Target: the DUF7689 domain-containing protein from Bacteria, possibly one domain of it: MESLVEVFGGLDYEPCGNNGLESGFEKIALYERDGRFEHAALQTSTGRWRSKMGEGPVIEHPSPESLADGMYGNPTILMRRRRG

Starting nanobody, the first parent, numbered sequentially: QVQLQESGGGLVEAGGSLRLSCLGSGLSLKDFSVGWFRQAPGKEREFVASISDKGTTTNYADSVKGRFTISRDNAKNTVYLQMSSLKPEDTAVYYCAGRRRGRPPVWGQGTQVTVSS

Folding the sequences together gives this model.
Amino acid sequence: MESLVEVFGGLDYEPCGNNGLESGFEKIALYERDGRFEHAALQTSTGRWRSKMGEGPVIEHPSPESLADGMYGNPTILMRRRRG
Amino acid sequence: QVQLQESGGGLVEAGGSLRLSCLGSGLSLKDFSVGWFRQAPGKEREFVASISDKGTTTNYADSVKGRFTISRDNAKNTVYLQMSSLKPEDTAVYYCAGRRRGRPPVWGQGTQVTVSS
């Protein structure tokens, strides 16, 4: 997980502690299970979140915690960057 | 060979209750995290509820919290969604999906729930 934070840092993401919508920012939530990356959820323009579930549909959910300790483990890292 | 099959959908009046079932066939759900999702016509499929493979963690969408309860019965290889205080906006096709670590998710075919006002 730490090396993945460095990879997203190279894409101008920085860790954040708030899953709420912030003007001028886009956010991601990184899910892990047993210390391994499993999934990323993307924040939408309304502050809700979207996840691609395998080859199935994109699923909308109200927060990263909606999928916590579920199919893809836990959302342990939130990151944000300025919209380009 | 591996299948999830939903059942228990139907037509119900507002304020009523239904229990949906997600039955595993050709797989043991005890190793799966399972979720319920729903899709109304013209809308994106949305998260409803989930239960961990150990059954220790449950999550709910805010729109259903307090009205719906997800549970599992591993002896029957089934995950349930107990729906109470149903509203017309709960009308949708309800899907279950499960995932075992390291494998793609498995989706059911869906069951229609229609709540009349």

All structures and binding outcomes here are computer predictions, not measurements, and may be wrong.

### Arginine 99 to glutamate

The first mutant carried a substitution in CDR3, arginine 99 to glutamate. In the parent, Arg99 formed a salt bridge with the target's Glu38, hydrogen-bonded to the backbone of Met71 and packed against Met71 and Tyr72, although the target's Arg33, also positive, lay close by. The mutant was predicted to rank worse than the parent, which was kept. Glu99 could not be placed with confidence. The likely reason is charge: a negative side chain cannot pair with Glu38 and would tend to be repelled by it.

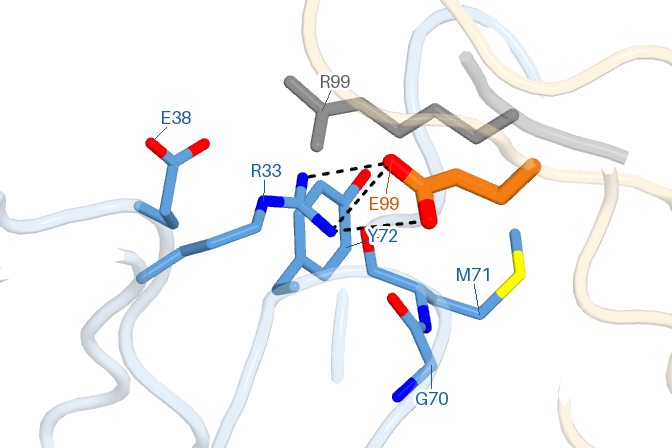
Arginine 99 (gray) to glutamate (orange), with the target's Arg33, Glu38, Gly70, Met71 and Tyr72 in blue. These views use one predicted model apiece and draw its polar contacts as dashes; some don't hold up in repeat predictions, and the text doesn't count them.

### Threonine 56 to lysine

The next substitution, threonine 56 to lysine, was in CDR2. Thr56 made only marginal contact with the target's Asp69. Lysine offered a positive charge near that acid, yet the mutant ranked about level with the parent and was not carried forward. Lys56 held no lasting contact with the target, and the neighboring Ser52 lost its packing on Asp69. An opposite charge nearby was probably of little use without a stable pairing.

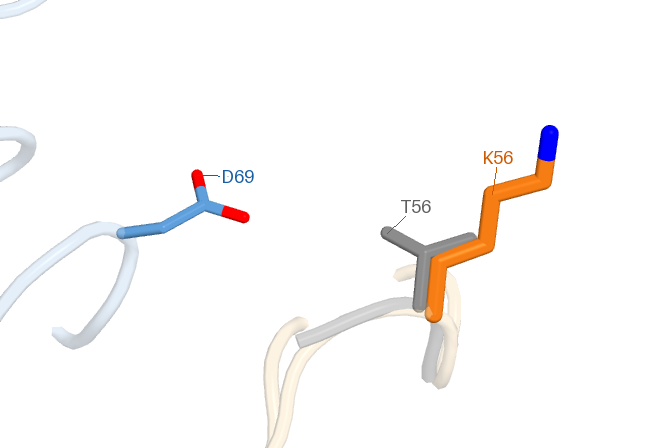
Threonine 56 to lysine, near the target's Asp69.

### Proline 105 to glycine

Proline 105 to glycine removed a side chain from CDR3. Pro105 had packed on the target's Met53, in a strand, and Gly54, in the loop beside it. There was no clear change in predicted rank, and the parent stayed in place. The modelled position of Gly105 was uncertain. Since glycine has no side chain to pack with, the proline's contacts were probably worth little in this parent.

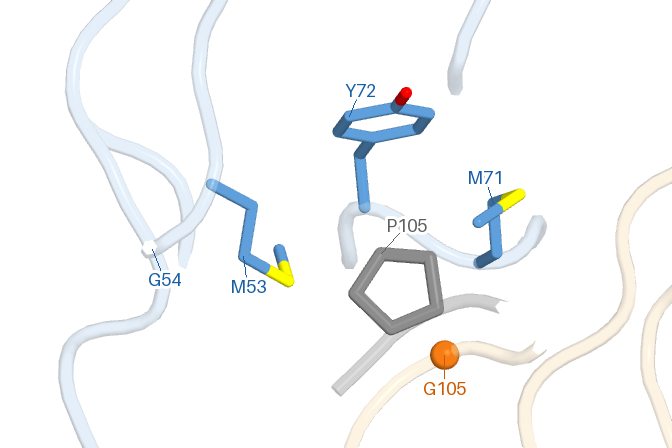
Proline 105 to glycine, shown with the target's Met53, Gly54, Met71 and Tyr72.

### Serine 33 to aspartate

In CDR1, serine 33 was changed to aspartate. Ser33 hydrogen-bonded to the backbone of the target's Gly70 and packed on Gly70 and Met71, both in a loop. The parent was retained, because the mutant ranked worse. No reliable placement emerged for Asp33. Its negative charge may have been poorly suited to a site close to the target's Asp69.

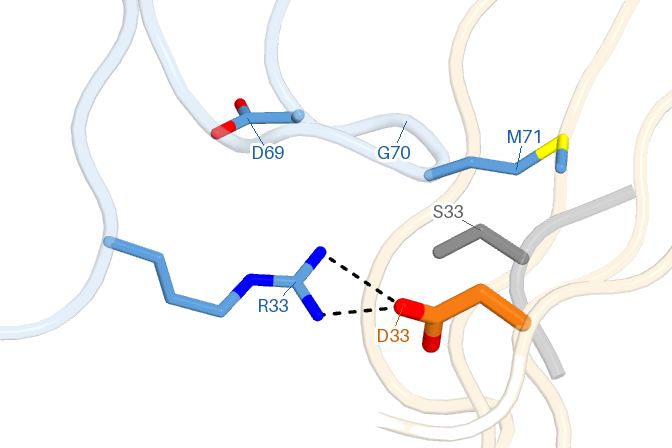
Serine 33 to aspartate, with the target's Arg33, Asp69, Gly70 and Met71.

### Threonine 57 to isoleucine

Threonine 57 to isoleucine was a second CDR2 substitution at the Asp69 contact. Thr57 both hydrogen-bonded to this target residue and packed against it. Predicted binding ranked worse, so the parent was unchanged. The model was unsure where Ile57 lay. Isoleucine's side chain is wholly apolar and cannot hydrogen-bond to the acid, which probably explains the loss.

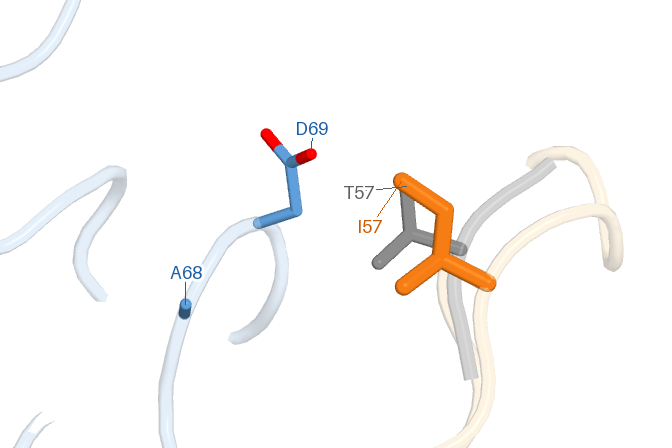
Threonine 57 to isoleucine, beside the target's Ala68 and Asp69.

### Serine 33 to tryptophan

Position 33 was tested again, with serine 33 to tryptophan. The small serine's hydrogen bond to the Gly70 backbone and its packing on Gly70 and Met71 were again at stake. This mutant and the parent ranked about equally, and the parent was kept. Trp33 packed on the target's Leu67, Gly70 and Met71, while the hydrogen bond disappeared and Ser52 lost its contact with Asp69. The large aromatic surface may have roughly offset those losses.

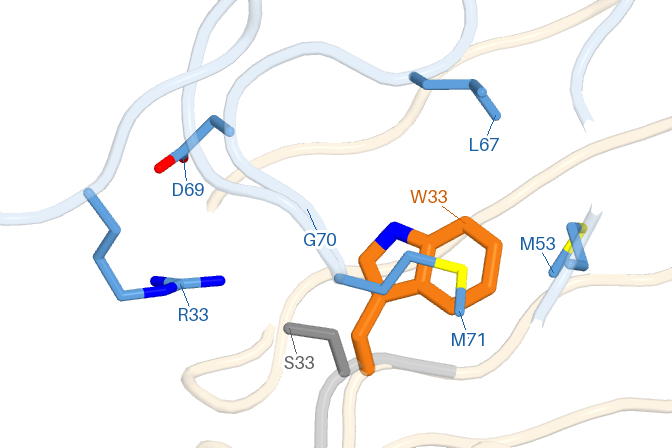
Serine 33 to tryptophan, with the target's Arg33, Met53, Leu67, Asp69, Gly70 and Met71.

### Serine 52 to asparagine

Serine 52 to asparagine altered the CDR2 residue that packed on the target's Asp69. The mutant ranked far better in the predictions and became the new parent. Asn52 formed a hydrogen bond with Asp69 where serine had only packed. Asparagine's longer, polar and uncharged side chain is a plausible match for an acid, though one added hydrogen bond may not account for so large a change.

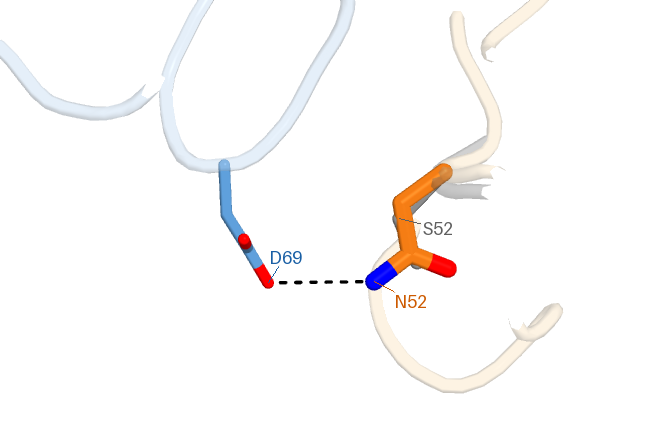
Serine 52 to asparagine, at the target's Asp69.

### Proline 105 to leucine

With Asn52 in place, proline 105 was changed to leucine. The proline still packed on the target's Met53 and Gly54. The mutant was predicted to rank better than its parent and replaced it. Leu105 packed on Met53 but not Gly54. Nearby, the binder's Trp107 gained a hydrogen bond to the Met53 backbone and packing on Gly56, while losing its packing on Met53. Leucine's flexible, apolar side chain probably suits a methionine, although the shift at Trp107 may also have contributed.

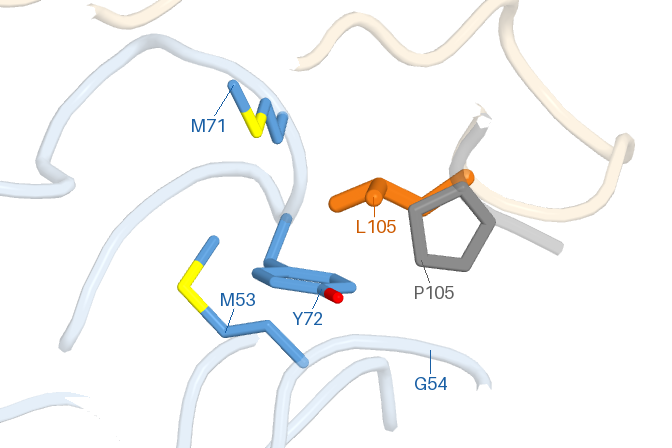
Proline 105 to leucine, with the target's Met53, Gly54, Met71 and Tyr72.

### Arginine 101 to valine

Arginine 101 to valine removed a positive charge from CDR3. Arg101 formed a salt bridge with the target's Asp34 and packed on Arg33, whose like charge was close. The ranking barely moved, and the parent was kept. Val101 still packed on Arg33 but had no charge to pair with Asp34. Losing the salt bridge may have been balanced by relief of the repulsion from Arg33.

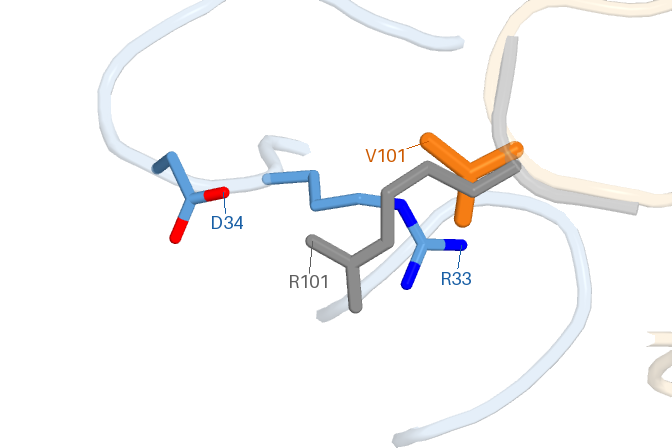
Arginine 101 to valine, near the target's Arg33 and Asp34.

### Serine 33 to leucine

Serine 33 to leucine placed an apolar side chain in CDR1, where serine hydrogen-bonded to the Gly70 backbone and packed on Gly70 and Met71. The mutant ranked far worse, leaving the parent unchanged. Leu33 had no dependable modelled position. Leucine cannot replace serine's hydrogen bond, and its bulk may have fitted poorly.

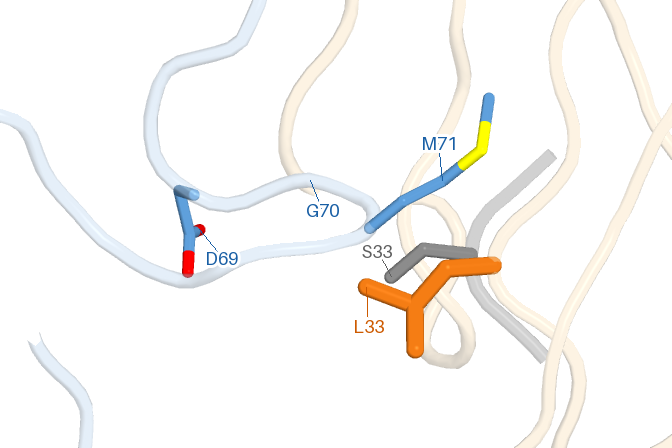
Serine 33 to leucine, with the target's Asp69, Gly70 and Met71.

### Serine 50 to leucine

Serine 50 to leucine was a CDR2 substitution. Ser50 hydrogen-bonded to the backbone of the target's Ser66, in a helix. Predicted binding ranked better, and this mutant became the parent. Leu50 packed on the target's Leu67, Gly70 and Met71, while the binder's Asn59 took up a hydrogen bond to the Ser66 backbone. The gain probably came from apolar contact with Leu67 and Met71, with the polar contact to Ser66 preserved by a neighbor.

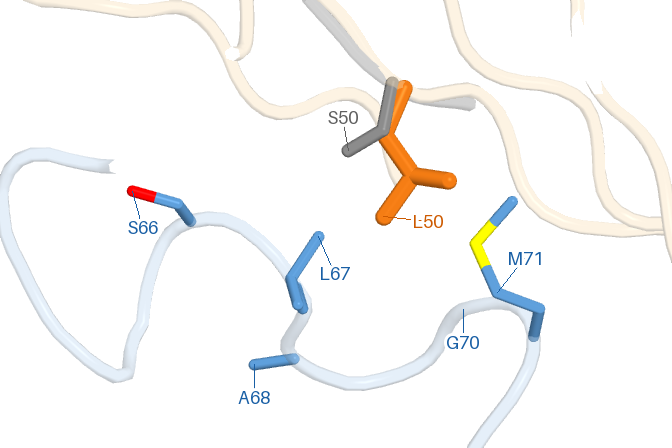
Serine 50 to leucine, with the target's Ser66, Leu67, Ala68, Gly70 and Met71.

### Serine 33 to isoleucine

On the parent carrying Leu50, serine 33 was changed to isoleucine. Serine retained its Gly70 hydrogen bond and its packing on Gly70 and Met71. The mutant ranked far worse and was dropped. Ile33 packed on Met71 and Tyr72 instead, and framework contacts changed too: Arg45 lost its packing on the target's Ile59, and Glu44 and Glu46 were no longer close to Glu60. A branched, apolar side chain without serine's hydrogen bond probably disturbed the fit.

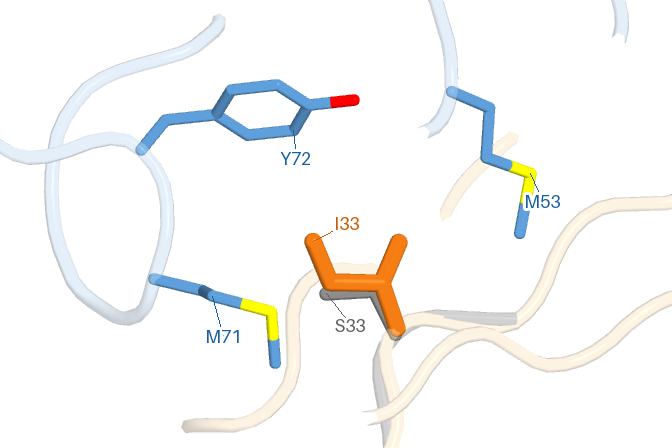
Serine 33 to isoleucine, with the target's Met53, Met71 and Tyr72 and the old binder laid onto the new pose.

### Asparagine 59 to phenylalanine

Asparagine 59 to phenylalanine changed a CDR2 residue that hydrogen-bonded to the backbones of the target's Glu65, Ser66 and Ala68 and packed on Ser66. The result was a far worse rank, and the parent stood. Phe59 had no settled predicted position. Its aromatic side chain cannot form asparagine's amide hydrogen bonds, the likeliest source of the loss.

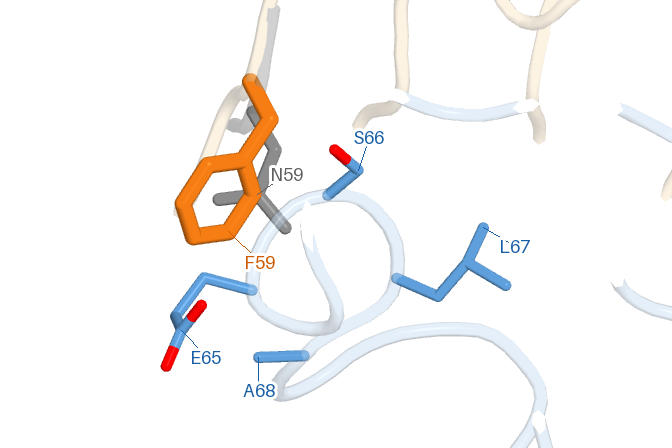
Asparagine 59 to phenylalanine, with the target's Glu65, Ser66, Leu67 and Ala68.

### Serine 33 to proline

Serine 33 to proline again removed the hydroxyl group that bonded to the Gly70 backbone. This mutant ranked worse, and the parent was retained. Pro33 kept the packing on Gly70 and Met71, but not the hydrogen bond, and the binder's Arg101 came close to the target's Arg36, a like charge. With the packing retained, the missing hydrogen bond is a reasonable explanation.

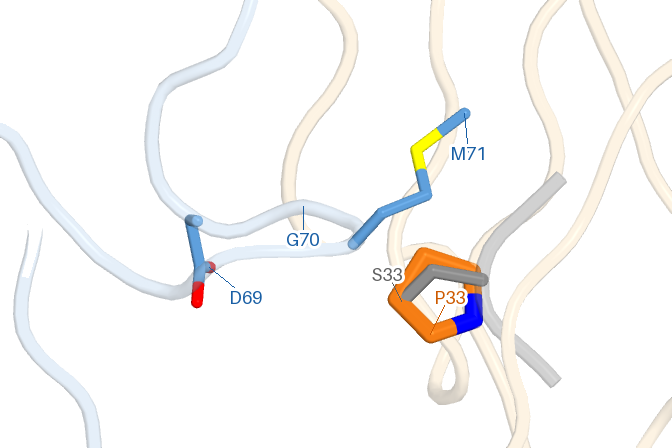
Serine 33 to proline, with the target's Asp69, Gly70 and Met71.

### Serine 33 to leucine, with Leu50 present

Serine 33 to leucine was repeated on the newer parent, in which serine's contacts with Gly70 and Met71 were the same as before. The mutant again ranked far worse and was not adopted. Here the binder settled in a different predicted pose, with Leu33 packing on the target's Met53, Met71 and Tyr72. Apolar contact evidently did not make up for the lost hydrogen bond and altered fit.

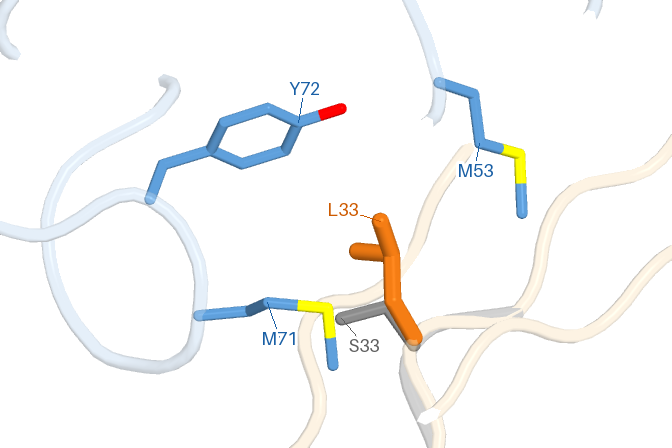
Serine 33 to leucine, with the target's Met53, Met71 and Tyr72 and the old binder laid onto the new pose.

### Asparagine 59 to methionine

Asparagine 59 to methionine offered a flexible apolar side chain in place of the amide that bonded to the Glu65, Ser66 and Ala68 backbones. It ranked far worse, so the parent remained. Met59 still packed on Ser66 but made none of the hydrogen bonds. Their loss is therefore the likely cause.

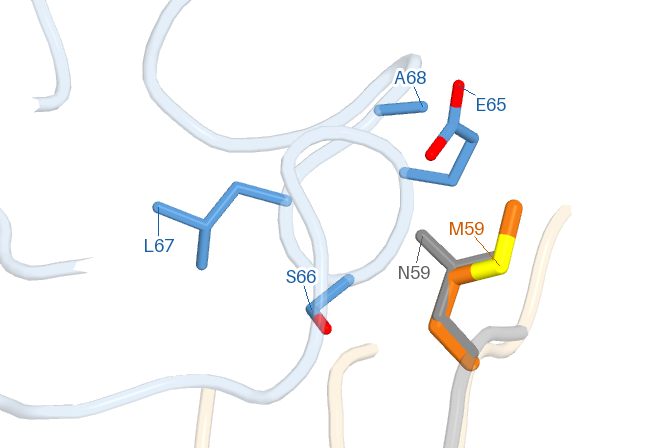
Asparagine 59 to methionine, with the target's Glu65, Ser66, Leu67 and Ala68.

### Leucine 105 to proline

Leucine 105 to proline restored the original CDR3 residue. Leu105 now packed on the target's Met53 and Met71. The two ranked about the same, and the parent kept leucine. Pro105 returned to Met53 and Gly54, while Trp107 regained its packing on Met53 but lost its hydrogen bond there and its packing on Gly56. These exchanged contacts may have largely cancelled out.

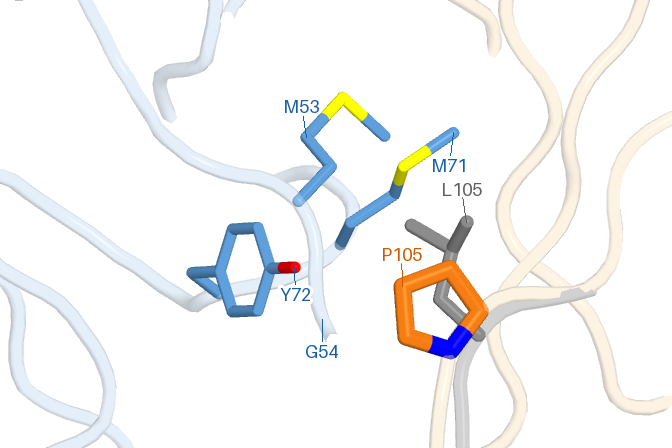
Leucine 105 to proline, with the target's Met53, Gly54, Met71 and Tyr72.

### The best design and what this target favors

The best design combined Asn52, Leu105 and Leu50, and was predicted to rank far better than the start: QVQLQESGGGLVEAGGSLRLSCLGSGLSLKDFSVGWFRQAPGKEREFVALINDKGTTTNYADSVKGRFTISRDNAKNTVYLQMSSLKPEDTAVYYCAGRRRGRPLVWGQGTQVTVSS

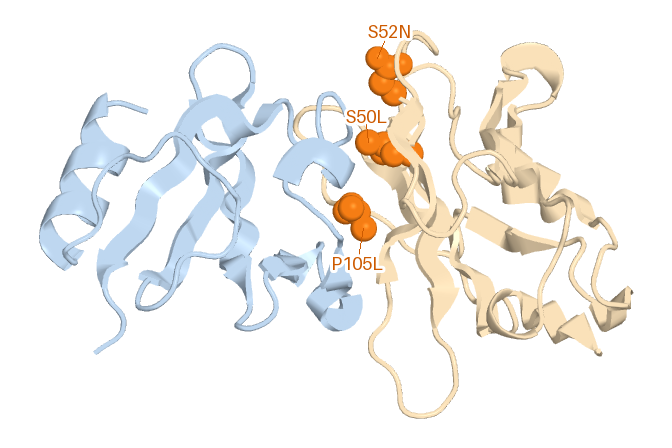
The whole final complex, with the target in pale blue, the binder in pale orange and the substituted side chains as orange spheres.

The predictions favor short or medium polar side chains where CDR2 meets the target's helix and Asp69 loop. Position 59 needs asparagine's hydrogen bonds to backbone; phenylalanine and methionine both failed to replace them. At Asp69, asparagine 52 and threonine 57 suit the acid, while isoleucine at 57 should be avoided and lysine at 56 brought nothing.

Position 33 favors a small side chain that can hydrogen-bond to the Gly70 backbone. Aspartate, proline, isoleucine and leucine all ranked worse there; tryptophan was tolerated, but only tested in the first parent. Apolar bulk is better placed at position 50, where leucine meets Leu67 and Met71.

In CDR3, position 99 should stay positive to face Glu38, and glutamate is to be avoided. Position 101 appears tolerant. Leucine's advantage at 105 is in doubt, because it appeared in one parent and not in a later one. The framework contacts, including Glu44 with the target's Arg50, were never tested directly, so keeping them is the cautious choice.